The target is a SWIM-type domain-containing protein from an Actinomycetota bacterium, and the sequence shown may be one domain of it. SWIM domains are known as small zinc-binding modules. The binder is a minibinder of 66 residues. All structures and outcomes here are computed, not measured, so experiments could show different effects on binding.

Target sequence: MHDQFSAPTPARTSTGQDGQPESKRIPEYHLRGLGILTISAQEILESYRGGGHWLVPSGTDPSKSYEVRVGTRPDRNRCECRGWDSHRHCSHLVAASRVAKASAVCDSCGKRCWQHDLVEVQEDDGLLSWHEGDRLCRSCVRDGAWA

Starting binder sequence: RTIEISREEAERLLRKAREEGKEFRELPGGNVAFPPQMVGNDFIITRLIREGDRYFLMRIIFPDIN

Modelled complex:
Amino acid sequence: MHDQFSAPTPARTSTGQDGQPESKRIPEYHLRGLGILTISAQEILESYRGGGHWLVPSGTDPSKSYEVRVGTRPDRNRCECRGWDSHRHCSHLVAASRVAKASAVCDSCGKRCWQHDLVEVQEDDGLLSWHEGDRLCRSCVRDGAWA
Amino acid sequence: RTIEISREEAERLLRKAREEGKEFRELPGGNVAFPPQMVGNDFIITRLIREGDRYFLMRIIFPDIN
Repeated sequence: MHDQFSAPTPARTSTGQDGQPESKRIPEYHLRGLGILTISAQEILESYRGGGHWLVPSGTDPSKSYEVRVGTRPDRNRCECRGWDSHRHCSHLVAASRVAKASAVCDSCGKRCWQHDLVEVQEDDGLLSWHEGDRLCRSCVRDGAWA
Repeated sequence: RTIEISREEAERLLRKAREEGKEFRELPGGNVAFPPQMVGNDFIITRLIREGDRYFLMRIIFPDIN
């Protein structure tokens, strides 16, 4: 028997006050977005096709994904799900935007990688193909530099 | 951050998580998603990755999640 209980984030402690407590309440779509990140962050990363285009799995249908665009500005964001169409926020955009923020393109191979997997070139450490400031994935550093 | 771990270490992590009653999710390909953590405003996910006979532990930090 495998019951999973996710403790809800404590959010609604003072809703009875006049005019308040939204600042302490985390929206449900945000929590669902964190759930998507927990399961699917790597798959979302791997779905990147340039231009801010991502695929985010449905929370309810494991065979379905939604196209998500993460723009350079919030007014360029979009998702094809009904929640976005109705409310201009959704769990899929929460997940994709956080993947976008935590990742970058390798300056050598063009692959989108987690930022913690990228190494910034500090100076010419004998890596002749690279310049100071380039962000490179570890595969490119090892394959290109040590040959 | 992603590091390679031994099969024995991967099996120990899963056994320990089961013994502690932690809820984790098995994914396609033998991968495992562990329960996420909040440390301050950072949301941290941890994933066991299997590629053939090699195992990796990946931790991703999403800073300032709110």

The site on the target is mostly helical. One helical stretch offers Leu34, Leu37, Thr38 and Ile39, with the polar Gln42 and Glu43 beside them. A second offers Arg98, Val99 and Ala102, and Trp114 and His116 lie close by. The surface is therefore greasy at its center, with charged and polar groups around it. The starting binder meets it mainly with its strands and its C-terminal loop. Binder Phe62 sits among target Leu37, Arg98, Val99, Ala102 and Trp114, while binder Arg47 forms a salt bridge with target Glu43. This starting binder is the first working design.

The first variant carries one mutation, Ile45Val, on strand 5 of the binder. Ile45 rests against target Thr38. Val has the same branched, greasy character but is one carbon smaller. Does the trimmed side chain still suit this spot?

Result: The variant is predicted to bind more tightly, and it becomes the working design. Val45 keeps the contact with Thr38. The smaller side chain probably fits better beside this small residue, though the contacts themselves look the same.

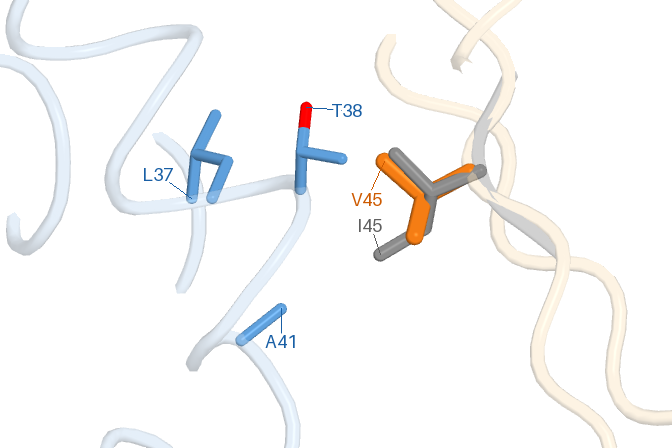
Close-up of Ile45Val with target residues Leu37, Thr38 and Ala41; the old side chain is gray, the new one orange and the target's residues blue. The close-ups each come from a single predicted structure, whose polar contacts are dashed; the text counts only contacts that most of the models share.

The next variant combines Leu27Val on strand 2 with Arg47Lys on strand 5. Leu27 makes only slight contact with target Ile39, and Arg47 holds target Glu43 through a salt bridge. Both mutations keep the general chemistry, greasy for greasy and positive for positive. Is that enough?

Result: No, the pair is predicted to impair binding, and the working design stays as it was. Lys47 keeps the salt bridge and adds a side-chain hydrogen bond to the backbone of Ile39, while Val27 still only grazes that residue. Away from the mutations, binder Asn66 loses its hydrogen bond to target His30. The contacts do not show which mutation is at fault.

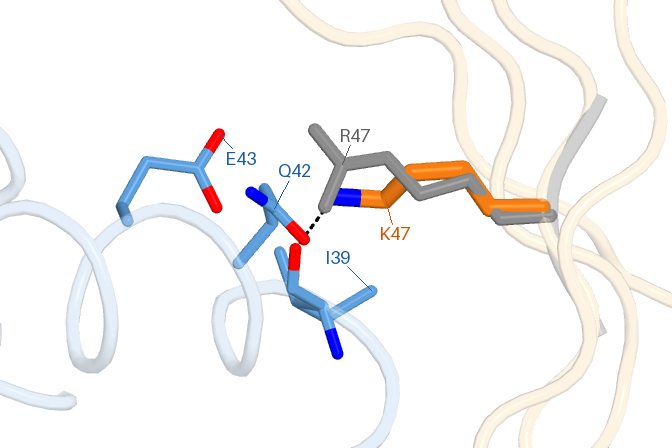
Close-up of Arg47Lys with target residues Ile39, Gln42 and Glu43.

Leu27 is changed again, this time to Lys, together with Pro36Val in a binder loop. Pro36 lies against target Thr38, and Leu27 is still at the edge of Ile39. What happens when a charge arrives at position 27 and the rigid proline leaves?

Result: The double variant is computed to be strongly unfavorable, and the working design is kept. The model does not settle on a trustworthy arrangement, so no new contacts can be read. A positive charge beside greasy Ile39 may be part of the problem, but the loss of Pro36 could matter just as much.

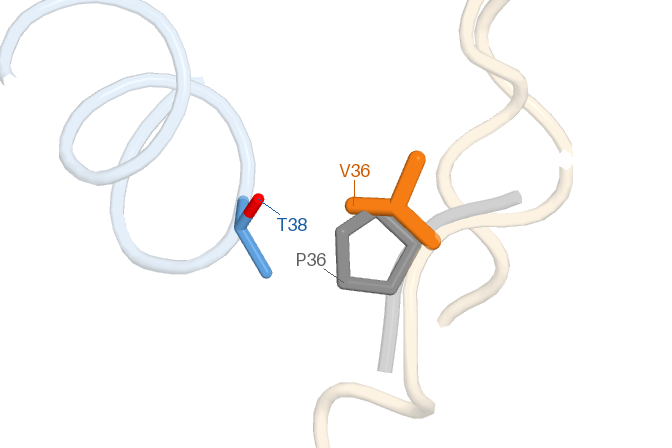
Close-up of Pro36Val, laid onto the earlier design's pose, with target residue Thr38.

At the start of strand 1, the mutation Arg1Gln removes a positive charge. Arg1 makes a backbone hydrogen bond to target His116, and its side chain lies near target Arg138, which is also positive. Does the binder need that charge?

Result: It seems not, as the mutation is predicted to improve binding, and this variant becomes the working design. Gln1 touches His116 and Asp117 only lightly. The likely gain is relief from the repulsion between two positive charges.

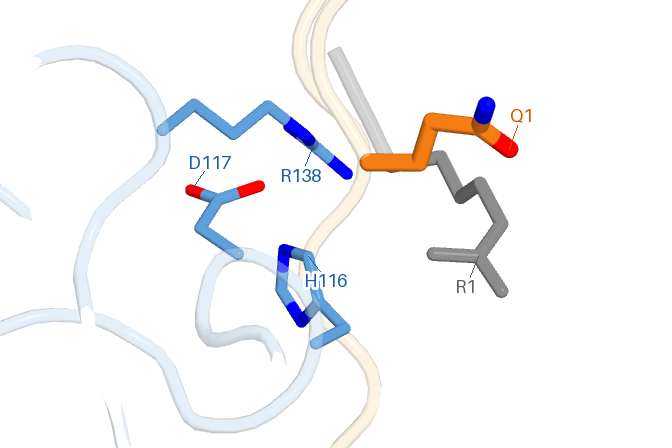
Close-up of Arg1Gln with target residues His116, Asp117 and Arg138.

Phe43Tyr, on strand 5, adds a single hydroxyl group to an aromatic ring. Phe43 lies against target Leu34 and Leu37. Is a chance to hydrogen-bond worth having here?

Result: The mutation is predicted to be deleterious, so the working design does not change. Tyr43 does gain hydrogen bonds, to the backbone of Leu34 and to Thr38, and it stays against Leu34, but its contact with Leu37 is gone. Perhaps a polar group in this greasy spot costs more than the new bonds return.

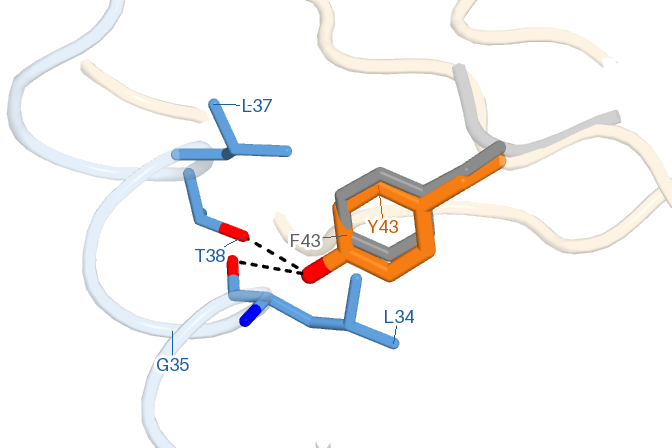
Close-up of Phe43Tyr with target residues Leu34, Gly35, Leu37 and Thr38.

Two loop positions change together in the next variant: Lys22Ile and Ile65Trp. Lys22 has no lasting contact with the target. Ile65 sits against Leu34 and Arg98 and makes backbone hydrogen bonds to His30 and Arg98. Can a larger aromatic side chain do more at position 65?

Result: The pair is predicted to bind more tightly, and it becomes the working design. Trp65 reaches Leu34, Leu37 and Arg98 and keeps its backbone bond to Arg98, while Ile22 just meets Ala7 and Pro8. The binder also shifts. Ile61 and Asp64 gain backbone bonds to His116 and Lys101, whereas Pro36 leaves Thr38 and Phe43 leaves Leu34. The broad aromatic surface of Trp65 is a plausible source of the gain, but the two mutations are not separated.

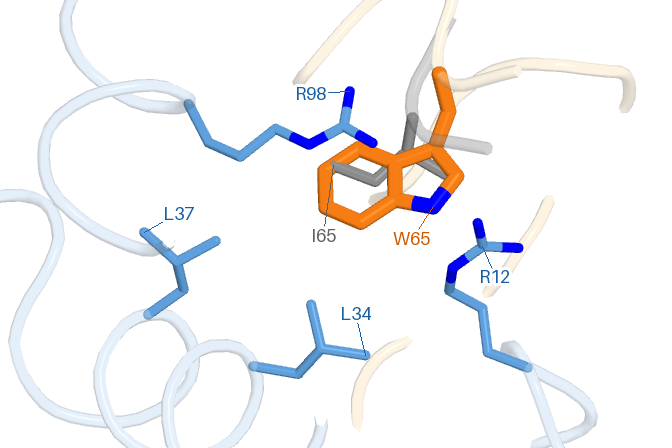
Close-up of Ile65Trp, with the old binder laid onto the new pose, and target residues Arg12, Leu34, Leu37 and Arg98.

In the shifted pose, Leu27 rests firmly against target Ile39, and Lys16 on helix 1 lies loosely near target Asp3. The next variant makes Leu27Arg and Lys16His together. Can a long charged side chain stand in for leucine?

Result: This variant is predicted to bind much more weakly, and the working design stands. Arg27 still lies against Ile39, but His16 has no lasting contact and the pose moves. Placing a charge against a greasy residue is a likely cost, though the change at position 16 may contribute.

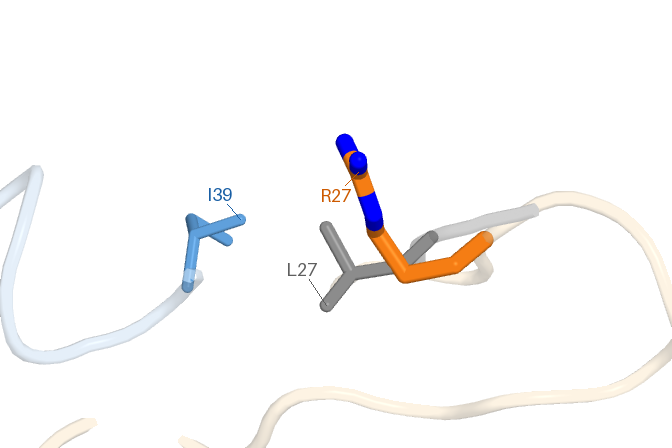
Close-up of Leu27Arg with target residue Ile39.

Glu9, on helix 1, has no lasting contact with the target. The mutation Glu9Val swaps its negative charge for a small greasy side chain. Does a residue outside the interface matter?

Result: Apparently it does, since the mutation is predicted to impair binding and is not carried forward. Val9 makes no lasting contact either, and binder Gln37 even gains a hydrogen bond to the backbone of target Gln4. The contacts do not explain the loss.

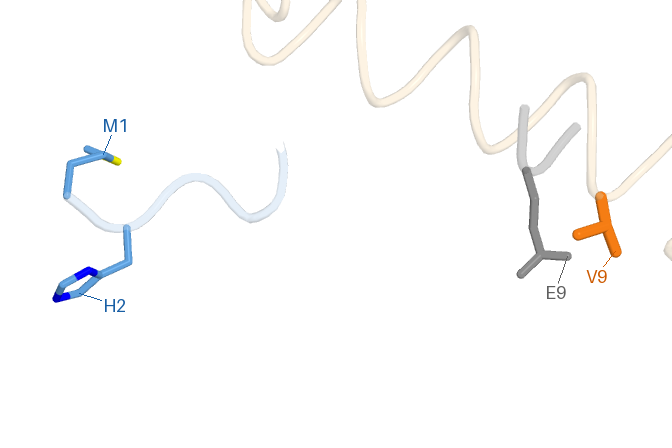
Close-up of Glu9Val with target residues Met1 and His2.

Asp64 sits in the C-terminal loop, where its backbone bonds to target Lys101. Asp64Gln replaces a negative side chain with a longer neutral one. Since the listed bond comes from the backbone, is the side chain free to vary?

Result: The mutation is computed to be strongly unfavorable, and the working design remains. Gln64 only brushes Arg98 and Lys101, its backbone bond is lost, the pose shifts, and Leu27 comes away from Ile39. One likely reason is the loss of a negative charge close to two positive target residues.

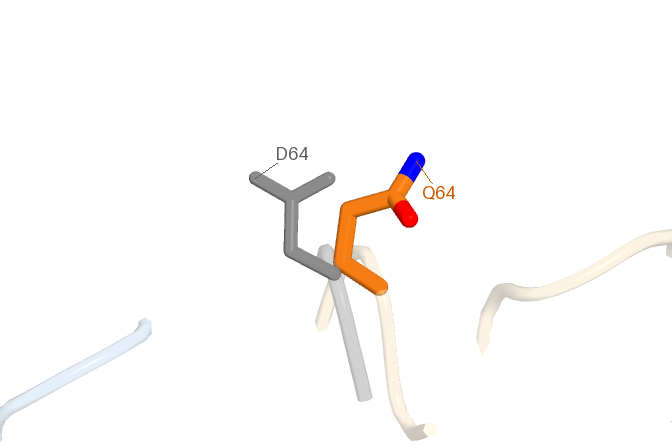
Close-up of Asp64Gln, where no target residue is close enough to be drawn.

Strand 6 receives two mutations, Arg59Lys and Ile61Glu. Arg59 lightly meets target His116. Ile61 lies against the same histidine and also bonds to it through its backbone. Will a charged residue do at position 61?

Result: Together these changes are predicted to be highly deleterious, and neither is kept. Glu61 stays against His116 but loses the backbone bond, and Lys59 has no lasting contact. Some contacts appear elsewhere, including Phe43 with Leu34, yet they do not rescue the prediction. Trading a greasy side chain for a charged one at position 61 is the likelier cost, though the pair does not prove it.

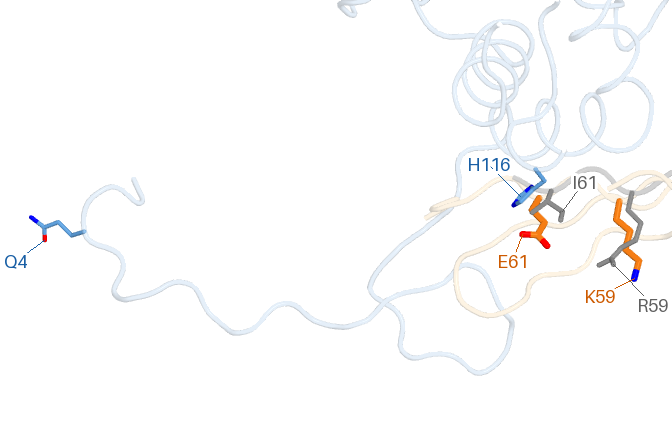
Close-up of Ile61Glu and Arg59Lys with target residues Gln4 and His116.

Position 9 is tried again with Glu9Phe, a large aromatic in place of the contact-free glutamate. Could a bigger side chain reach the target from helix 1?

Result: It does reach it, lying against target His2, yet the variant is predicted to bind far more weakly and the working design is unchanged. Phe43 regains Leu34, while Phe62 loses Ala41. The contacts do not account for so large a drop. With Val also unfavorable here, this position may simply prefer a polar or charged side chain.

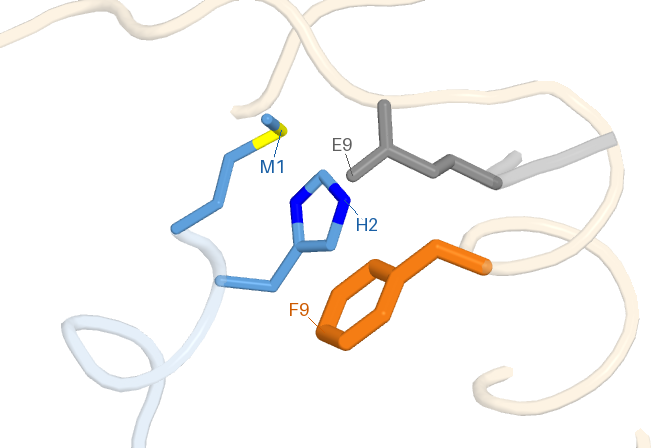
Close-up of Glu9Phe with target residues Met1 and His2.

Ile22Val trims the loop residue that just meets target Ala7 and Pro8. Does this slight contact carry weight?

Result: The mutation is predicted to be neutral, and the working design is retained. Val22 has no lasting contact and the pose shifts, so the touch on Ala7 and Pro8 probably adds little.

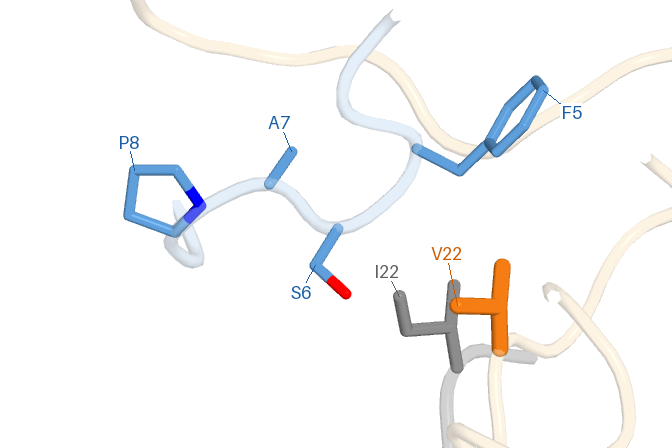
Close-up of Ile22Val with target residues Phe5, Ser6, Ala7 and Pro8.

Ala17Ser puts a small hydroxyl on helix 1, at a residue without lasting target contact. Is there any effect to expect?

Result: Binding is predicted to be about the same, and the working design is not replaced. Ser17 makes no lasting contact either, which fits a small change away from the interface.

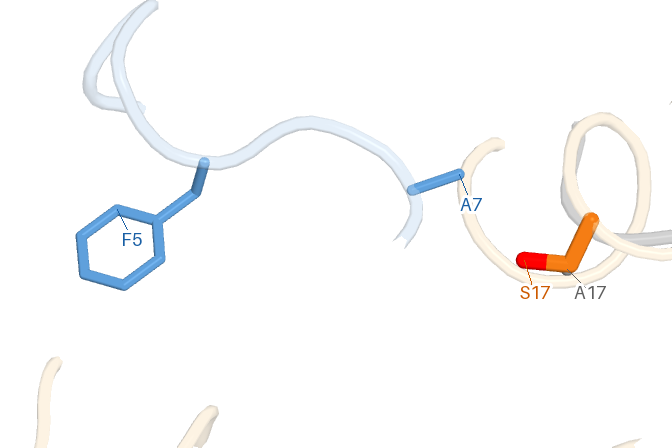
Close-up of Ala17Ser with target residues Phe5 and Ala7.

The next variant joins Gln1Asn on strand 1 with Met38Leu on strand 4. Gln1 now makes a backbone hydrogen bond to His116, and Met38 lies against target Ala11. Both replacements resemble the originals. Are they close enough?

Result: The pair is predicted to impair binding severely, so the working design holds. Asn1 keeps the backbone bond, but Leu38 has no lasting contact with the target. Losing the longer, flexible methionine from Ala11 may explain part of the drop, although Gln1Asn cannot be cleared.

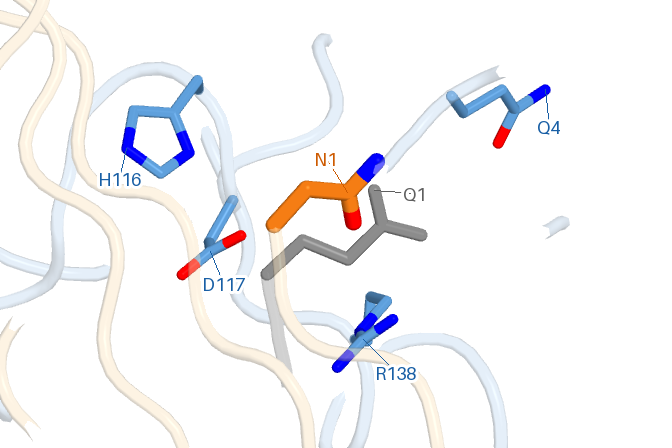
Close-up of Gln1Asn with target residues Gln4, His116, Asp117 and Arg138.

Helix 1 and the C-terminus change together through Leu13Gln and Asn66His. Leu13 is in slight contact with target Phe5, and Asn66 has no lasting contact. Would a polar side chain serve better near Phe5?

Result: The double variant is computed to be highly unfavorable and is set aside. Gln13 gains a hydrogen bond to the backbone of Phe5, and His66 still lacks a lasting contact. Putting a polar group in place of a greasy one near an aromatic residue may cost more than the bond gives, but the mutations are not separated.

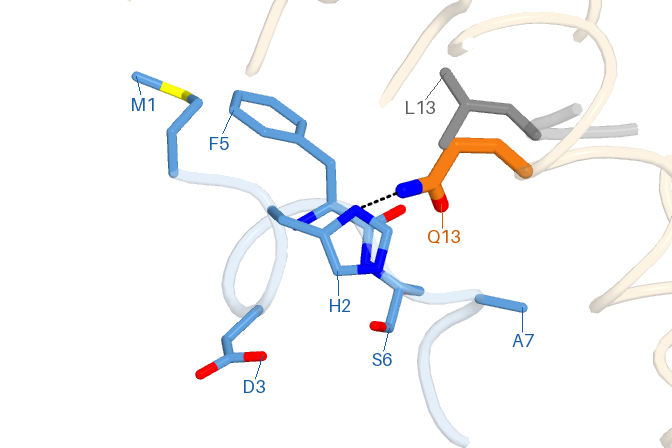
Close-up of Leu13Gln with target residues Met1, His2, Asp3, Phe5, Ser6 and Ala7.

Finally, Val45Ala shortens the strand 5 residue against Thr38, and Pro63Val replaces the loop proline against target Ala102. If trimming Ile45 to Val is favorable, does trimming further continue the trend?

Result: This variant is predicted to bind far more weakly, and the working design stays in place. The model gives no arrangement reliable enough for reading contacts. Ala45 may be too small to fill the space by Thr38, but the loss of Pro63 is an equally open explanation.

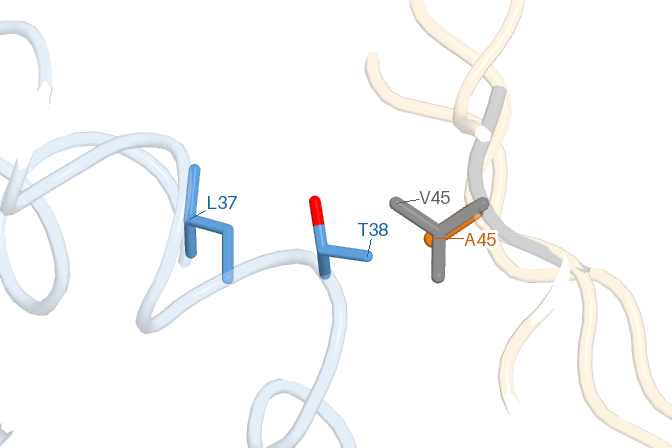
Close-up of Val45Ala, laid onto the earlier design's pose, with target residues Leu37 and Thr38.

The overall best is the design with Arg1Gln, Lys22Ile, Ile45Val and Ile65Trp, and it is predicted to bind far more tightly than the starting binder.

Final binder sequence: QTIEISREEAERLLRKAREEGIEFRELPGGNVAFPPQMVGNDFIVTRLIREGDRYFLMRIIFPDWN

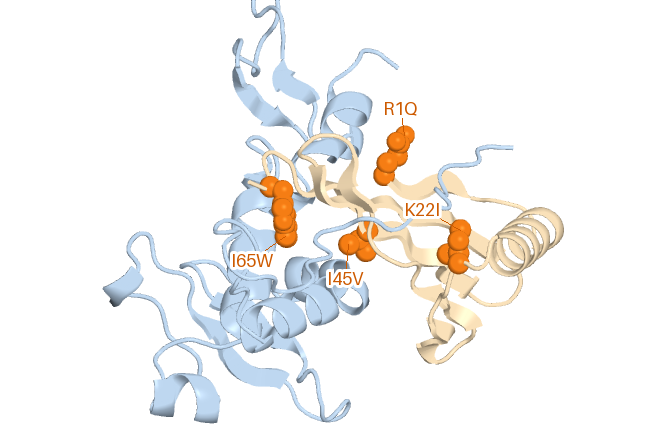
The whole final complex, with the target pale blue, the binder pale orange, and the side chains that differ from the start shown as orange spheres.

What does this target want from a binder? The predictions favor greasy side chains over its helical surface. In the final design Phe62 is the central contact, reaching Leu37, Ala41, Arg98, Val99, Ala102 and Trp114, though no variant tests it. Trp65 covers Leu34, Leu37 and Arg98, and its arrival coincides with a predicted gain shared with Lys22Ile. Position 45 favors Val over Ile; Ala fares badly, but only alongside Pro63Val. Leucine looks best at position 27 against Ile39, since Val, Lys and Arg all come with losses, each in company with another mutation. Ile61 and Met38 also look worth keeping, with the same caution.

Around this greasy center, charge needs to match. Asp64 suits the neighborhood of Arg98 and Lys101, and Arg47 pairs with Glu43. At position 1, neutral Gln is favored over Arg near Arg138. Positions 17 and 22 tolerate the small changes tried. The predictions advise against charges facing Ile39 or replacing Ile61, against a hydroxyl at Phe43, and against greasy replacements for Glu9, even though that residue makes no lasting contact. A new hydrogen bond is no guarantee of a better prediction: Tyr43 and Gln13 each gain one in variants that fare worse.